Nanobody mutations against a Marinobacter acyltransferase domain

This site asks a binder to deal with mixed chemistry: aliphatic and aromatic side chains lie among acidic groups and loops rich in polar backbone. Covering the first can bury the second, and polar atoms that lose water need new partners. The target is the UDP-3-O-[3-hydroxymyristoyl] glucosamine N-acyltransferase non-repeat region domain-containing protein from Marinobacter, and the binder is a 121-residue nanobody.

Target sequence, possibly one domain of the protein: MELTMTKRSYRLGDIASELGAELKGNPDTEINGLATLQAASPGQIAFLANPSYGRYLTETSASAVILSQSTADQCPTNVLLLDNPYLAMLA

Starting nanobody: QVQLQESGGGLVQAGGSLRLSCAASGRISSIILTGWFRQAPGKEREFVAAILGRFALTNYADSVKGRFTISRDNAKNTVYLQMNSLKPEDTAVYYCAARVYLRGGETKNYWGQGTQVTVSS

Predicted complex (target, then binder):
Amino acid sequence: MELTMTKRSYRLGDIASELGAELKGNPDTEINGLATLQAASPGQIAFLANPSYGRYLTETSASAVILSQSTADQCPTNVLLLDNPYLAMLA
Amino acid sequence: QVQLQESGGGLVQAGGSLRLSCAASGRISSIILTGWFRQAPGKEREFVAAILGRFALTNYADSVKGRFTISRDNAKNTVYLQMNSLKPEDTAVYYCAARVYLRGGETKNYWGQGTQVTVSS
């Protein structure tokens, strides 16, 4: 039990439920990290810190990406759908 | 109505520490995704750190890795940025931005007003 506390892994379906996001993909995908889209690797969920990084959607190695519905079809991996997913766009 | 309130900024000497807080108030259920950003005079706002909900899923800009830690107190709807080993180049206004789950079932994104961090040499 305690050994797993230093290497946390979450089920993608559970993340989607907590976020209130619609999941397109495999809910059993394991997620163990968070990254920006351009820097993401397998096992990570990615977000866009800046909307200009949207061009990395087709290249990403992320296991899941937080996106709006309008950009979801370009993503080669699992998608969590949220309206206005870009924190930087809120400024 | 929801507000994000940053606190904990101030003046500190290089090598010192500060802890910033981002508290959400209003008709909210929880903070879902929080990011810290900073803006120095004459520069563009840059990403610092993010935490995804109540999960231990965090990310940091390369310039702050190993020195800054983002964390969350789930009981208080508050996200913290612990800043250690501060350098003069960390001087900036620090903003939190968060996606919150409202009590009416909706999610929305908000920015705080910013808190000044000044690191003197």

Every structure and binding verdict here comes from computation, not experiment. Numbering is sequential along each chain, with no antibody scheme. Each step mutates the baseline, the best nanobody so far, and is compared with it.

Step 1. L33N gives a large predicted loss. In the starting design, this CDR1 leucine rests against target L87. Asparagine is similar in size but polar, so it probably suits that hydrophobic neighbour poorly, although the mutant yields no reliable model to inspect.

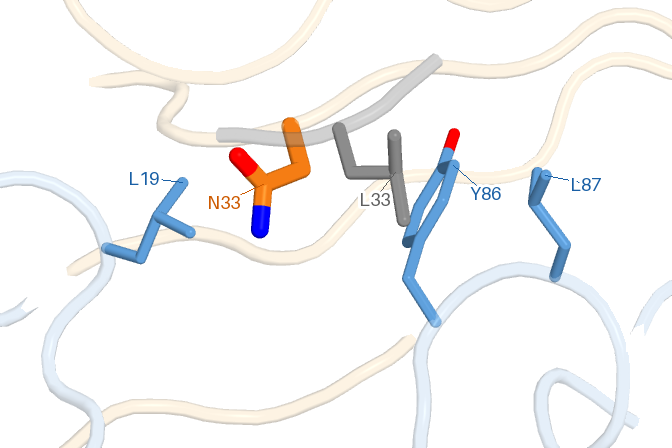
L33N near target L19, Y86 and L87, with the old side chain gray, the new one orange and target residues blue. Dashes in these pictures mark polar contacts in a single prediction; the description keeps to bonds found in a majority of the models.

Step 2. F55N is predicted to bind worse. The CDR2 phenylalanine lies against target Y10, I15 and E18. An amide may be costly to bury there, but the mutant's placement is too uncertain to confirm this.

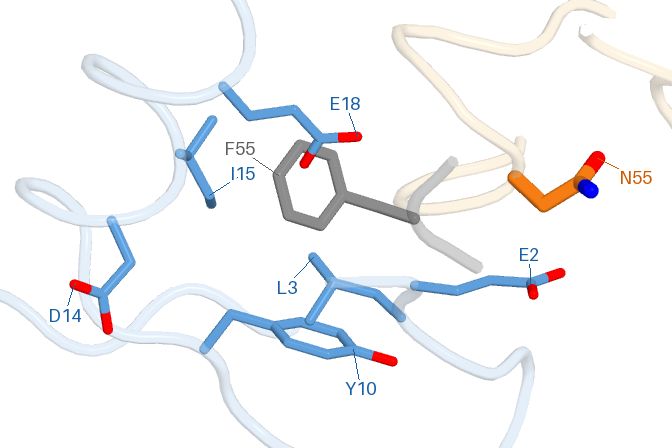
F55N with target Y10, D14, I15 and E18.

Step 3. F55A leaves predicted binding about the same. Alanine keeps only the contact with target Y10, while binder R54 trades its salt bridge to target E18 for a backbone hydrogen bond. The ring appears dispensable, suggesting that asparagine's problem is more than lost bulk. The baseline stays unchanged.

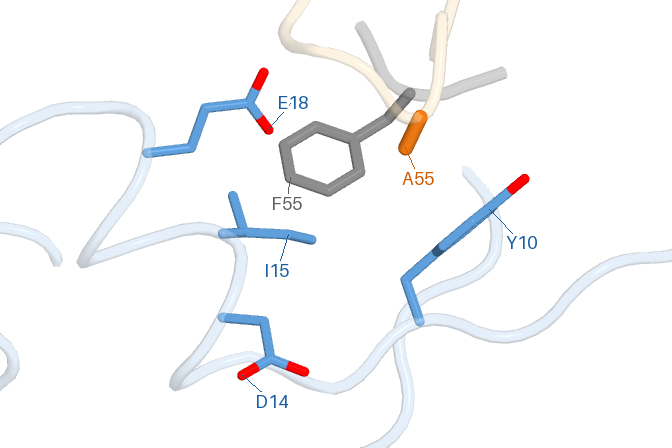
F55A beside target Y10, D14, I15 and E18.

Step 4. G35P+L52F is predicted to diminish binding. In the baseline, G35 in CDR1 grazes target L87, and L52 in CDR2 sits among target L19, L34 and I45. Proline restricts the backbone and phenylalanine needs more room; without a dependable model, either could be responsible.

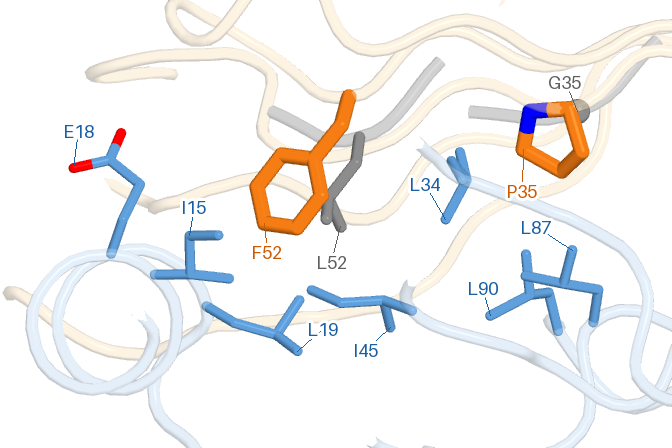
G35P+L52F with target L19, L34, I45 and L87.

Step 5. I32L+L57V is expected to be a much weaker binder. Beforehand, I32 in CDR1 meets target L19, and L57 in CDR2 spans target Y10, I31, N32 and G33. Both mutations preserve hydrophobicity, hinting that shape or reach matters, but the new contacts cannot be established.

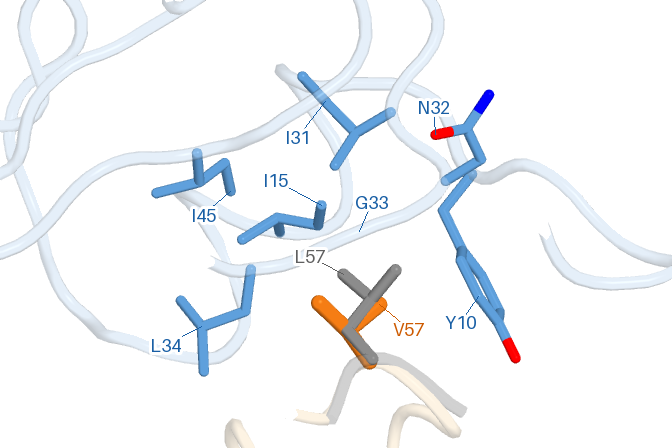
L57V near target Y10, I31, N32 and G33.

Step 6. F55I+T58L brings a large predicted loss. Within CDR2, a branched side chain replaces the ring beside target Y10, I15 and E18, and leucine replaces a threonine that only skims target L34. No trustworthy arrangement emerges, so the cause remains open.

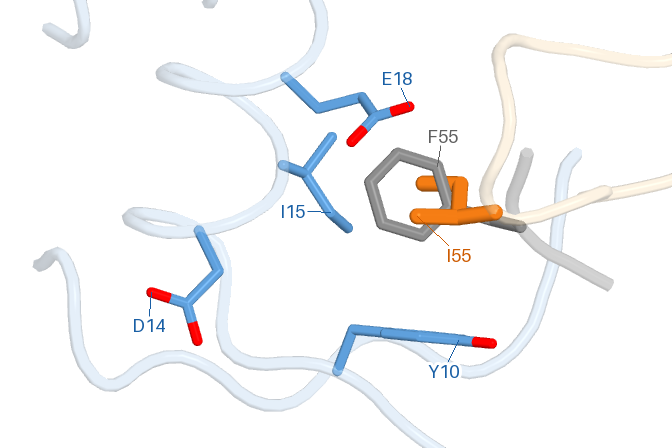
F55I alongside target Y10, D14, I15 and E18.

Step 7. R99L is predicted to boost binding greatly. The CDR3 arginine contacts target L82 and hydrogen-bonds to the backbone of target D83 and N84; leucine instead settles against target N84 and P85. Binder Y101 also gains a hydrogen bond to the target G20 backbone. A compact nonpolar group may be cheaper to bury here than a flexible, charged one. R99L enters the baseline.

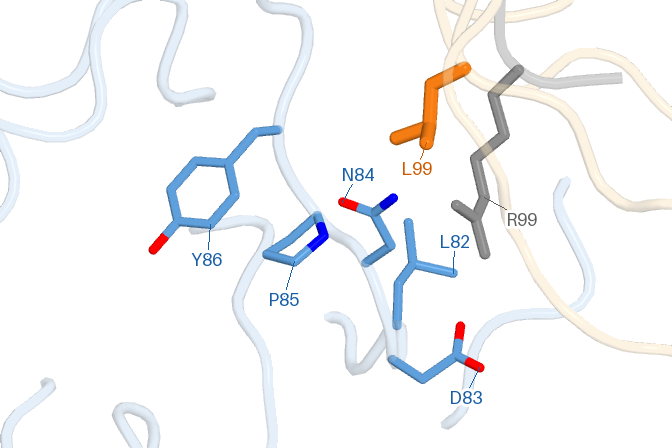
R99L beside the target stretch from L82 to Y86.

Step 8. L33V+G53D is predicted to bind worse. Binder L33 now reaches target F47 and L87, whereas the shorter valine retains only L87. In CDR2, aspartate replaces a glycine at the edge of target L19 and finds no steady partner. Lost reach and an unpaired charge are both plausible costs.

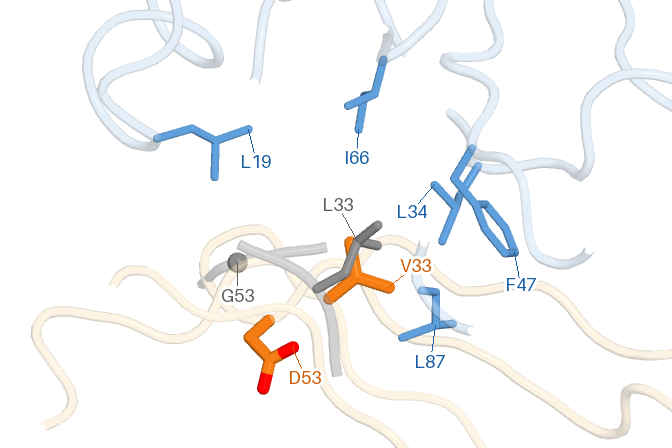
L33V+G53D with target L19, L34, F47 and L87.

Step 9. L52N+R54N is predicted to diminish binding sharply. Position 52 gives up its close fit with target L19, L34 and I45, and position 54 loses its salt bridge to target E18. The asparagines make only glancing contact, so CDR2 seems to surrender both hydrophobic and electrostatic support.

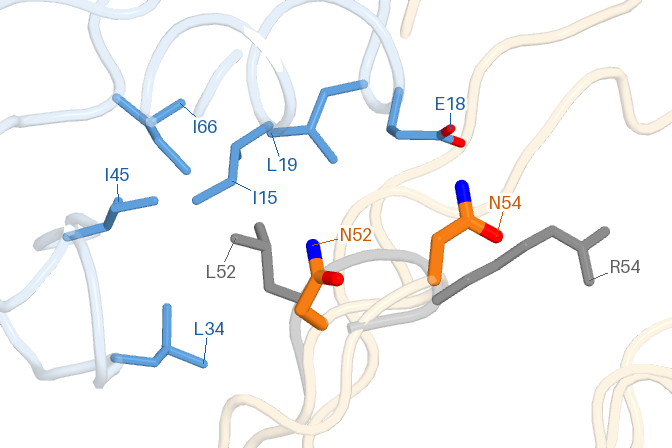
L52N+R54N near target E18, L19, L34 and I45.

Step 10. F55P+Y101R gives a predicted gain. Proline stays against target Y10 and I15 but releases E18 and L19. In CDR3, arginine loses tyrosine's contact with target L82, keeps the hydrogen bond to the target G20 backbone and adds one to that of L19. Loop stiffening or the added bond could explain the result. Both mutations join the baseline.

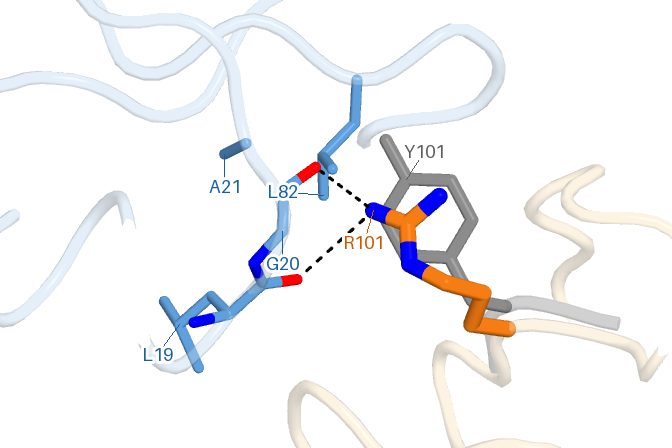
Y101R with target L19, G20, A21 and L82.

Step 11. L33Y+L52W is expected to be a far weaker binder. Both aromatics reach target I66, tyrosine hydrogen-bonds to the target P85 backbone, and tryptophan adds target I15 and I45. Meanwhile, binder L99 and R101 lose packing against target Y86 and G20, respectively. The larger rings may win local contact by unsettling the wider fit.

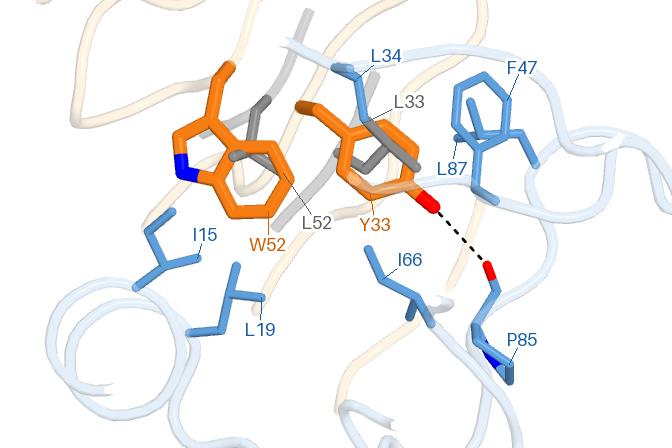
L33Y+L52W among target I15, L19, L34, F47, I66, P85 and L87.

Step 12. G35K+N109L produces a large predicted loss. Lysine reaches target F47 and hydrogen-bonds to the backbone of target L48 and L90. In CDR3, leucine exchanges a bond to the target Y86 backbone for contact with M89 and L90. Binder L33 and F37 both lose target L87, which suggests that the hydrophobic cluster is disturbed.

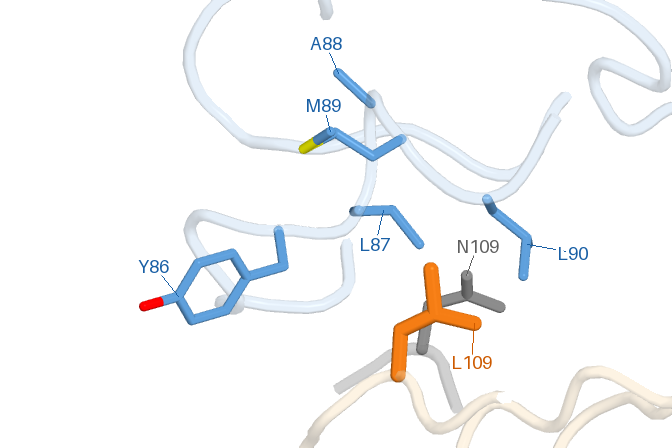
N109L beside the target stretch from Y86 to L90.

Step 13. I32M+L52Y is predicted to bind much worse. In the baseline, I32 bridges target L19 and L82, while L52 meets target L19 and L34. The mutant cannot be placed reliably. An aromatic at 52 again accompanies a loss, though again with a partner mutation that could share the blame.

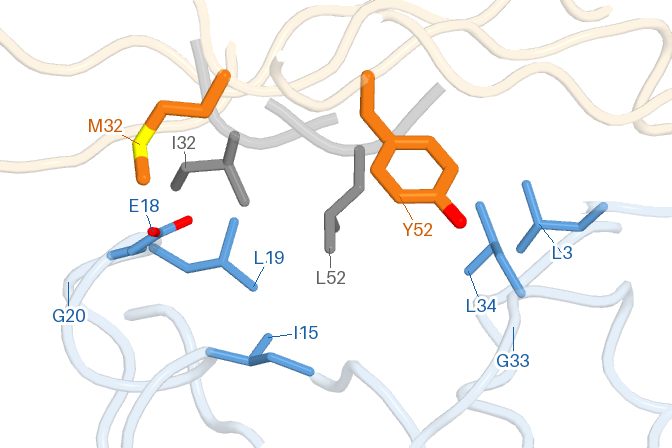
I32M+L52Y near target I15, E18, L19 and L34.

Step 14. P55A+T107L is predicted to diminish binding greatly. Alanine loses target I15 but gains a backbone hydrogen bond to target Y10. In CDR3, leucine replaces threonine's hydrogen bonds to target D83 and N84 with nonpolar contact to L82. Since alanine is tolerated in step 3, T107L is the likelier cause, though it is not tested alone.

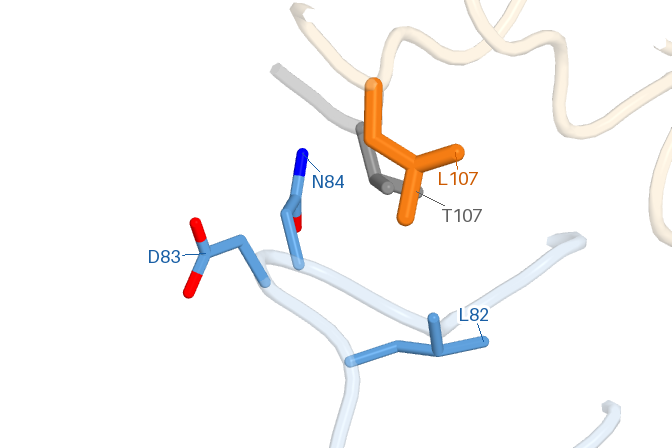
T107L with target L82, D83 and N84.

Step 15. I51F is expected to be a weaker binder. Either side chain at this CDR2 position only brushes target L34. Elsewhere, binder I32 loses target L19 and binder Y95 loses target M89, so the effect may be indirect; the local contacts do not explain it.

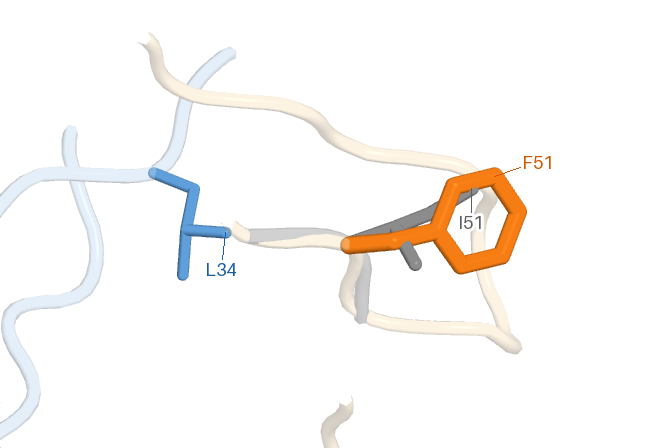
I51F near target L34.

Step 16. R54T+N59L is predicted to bind better. Threonine holds target E18 through a hydrogen bond in place of the salt bridge. Also in CDR2, leucine gives up asparagine's bond to the target L34 backbone, keeps contact with L34 and A35, and adds target F47. Fuller hydrophobic coverage may outweigh the lost polar interactions, but neither mutation is isolated. The baseline takes both.

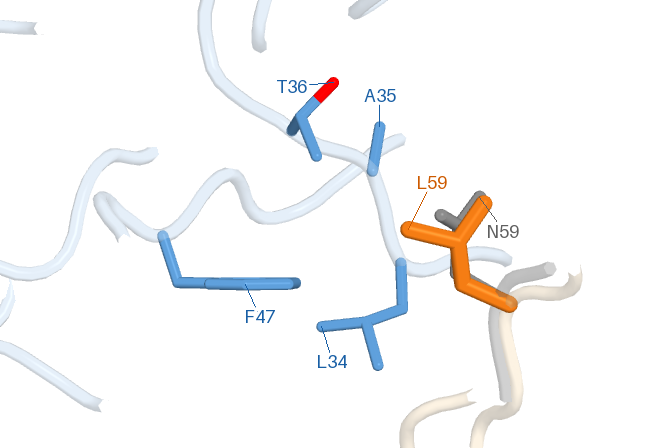
N59L beside target L34, A35, T36 and F47.

Step 17. L59N+L99D gives a predicted loss. Asparagine restores the bond to the target L34 backbone but lets go of target F47. Aspartate keeps target P85, loses N84 and puts a negative charge by a loop containing target D83. Either leucine, or both, may suit its surroundings better than the polar replacement.

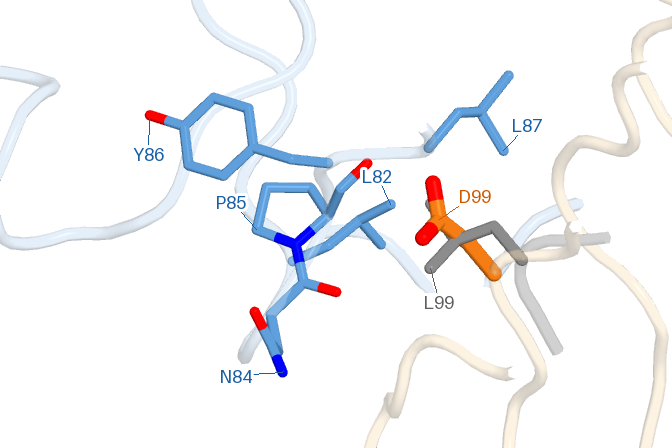
L99D with target L82, N84, P85, Y86 and L87.

Step 18. N109S makes essentially no difference to predicted binding. Asparagine here touches target M89 and hydrogen-bonds to its backbone; serine bonds to the target Y86 backbone and touches L87. One small polar attachment seems to substitute for another, and the baseline keeps N109.

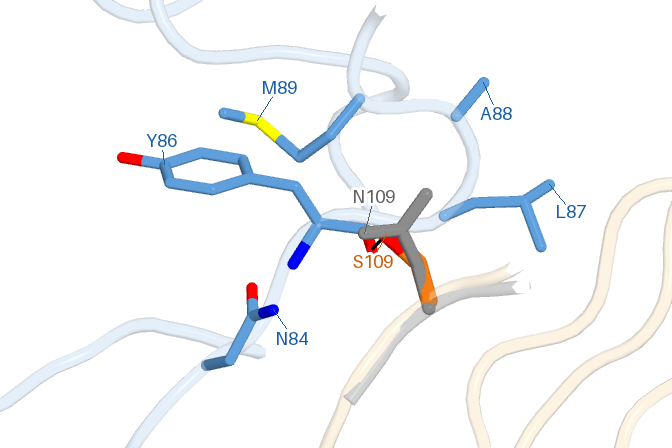
N109S near target Y86, L87, A88 and M89.

The best design overall is the baseline from step 16, carrying R54T+F55P+N59L+R99L+Y101R. It is predicted to bind far better than the start, and its interface is modelled with confidence.

Final nanobody: QVQLQESGGGLVQAGGSLRLSCAASGRISSIILTGWFRQAPGKEREFVAAILGTPALTLYADSVKGRFTISRDNAKNTVYLQMNSLKPEDTAVYYCAALVRLRGGETKNYWGQGTQVTVSS

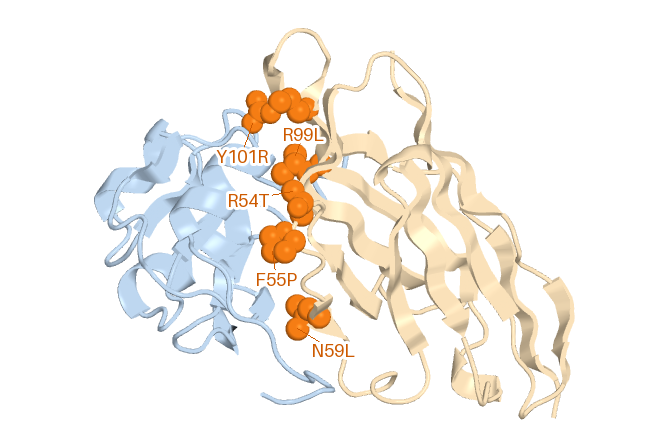
The whole final complex, with the target pale blue, the binder pale orange and side chains that differ from the start as orange spheres.

The predictions favor medium-sized aliphatic side chains over this target's hydrophobic surface: binder L33 against target L34, F47 and L87, binder L52 against target L19, and binder L59 against target L34, A35 and F47. Binder I32 and L57, with framework F37 and W111, extend that cover. The clearest single preference is for leucine over arginine at binder position 99, beside target N84 and P85.

Around these contacts, the favored design pairs binder T54 with target E18, binder R101 with the target L19 and G20 backbone, and binder T107 with target D83 and N84, though the evidence comes from paired mutations. Binder position 109 accepts asparagine or serine, and 55 accepts a small nonpolar residue. The predictions argue against asparagine at 33 or 55 and phenylalanine at 51. More tentatively, they advise avoiding aromatic or polar replacements for L52, replacing G35, or trading the hydrogen bonds of T107 for hydrophobic contact.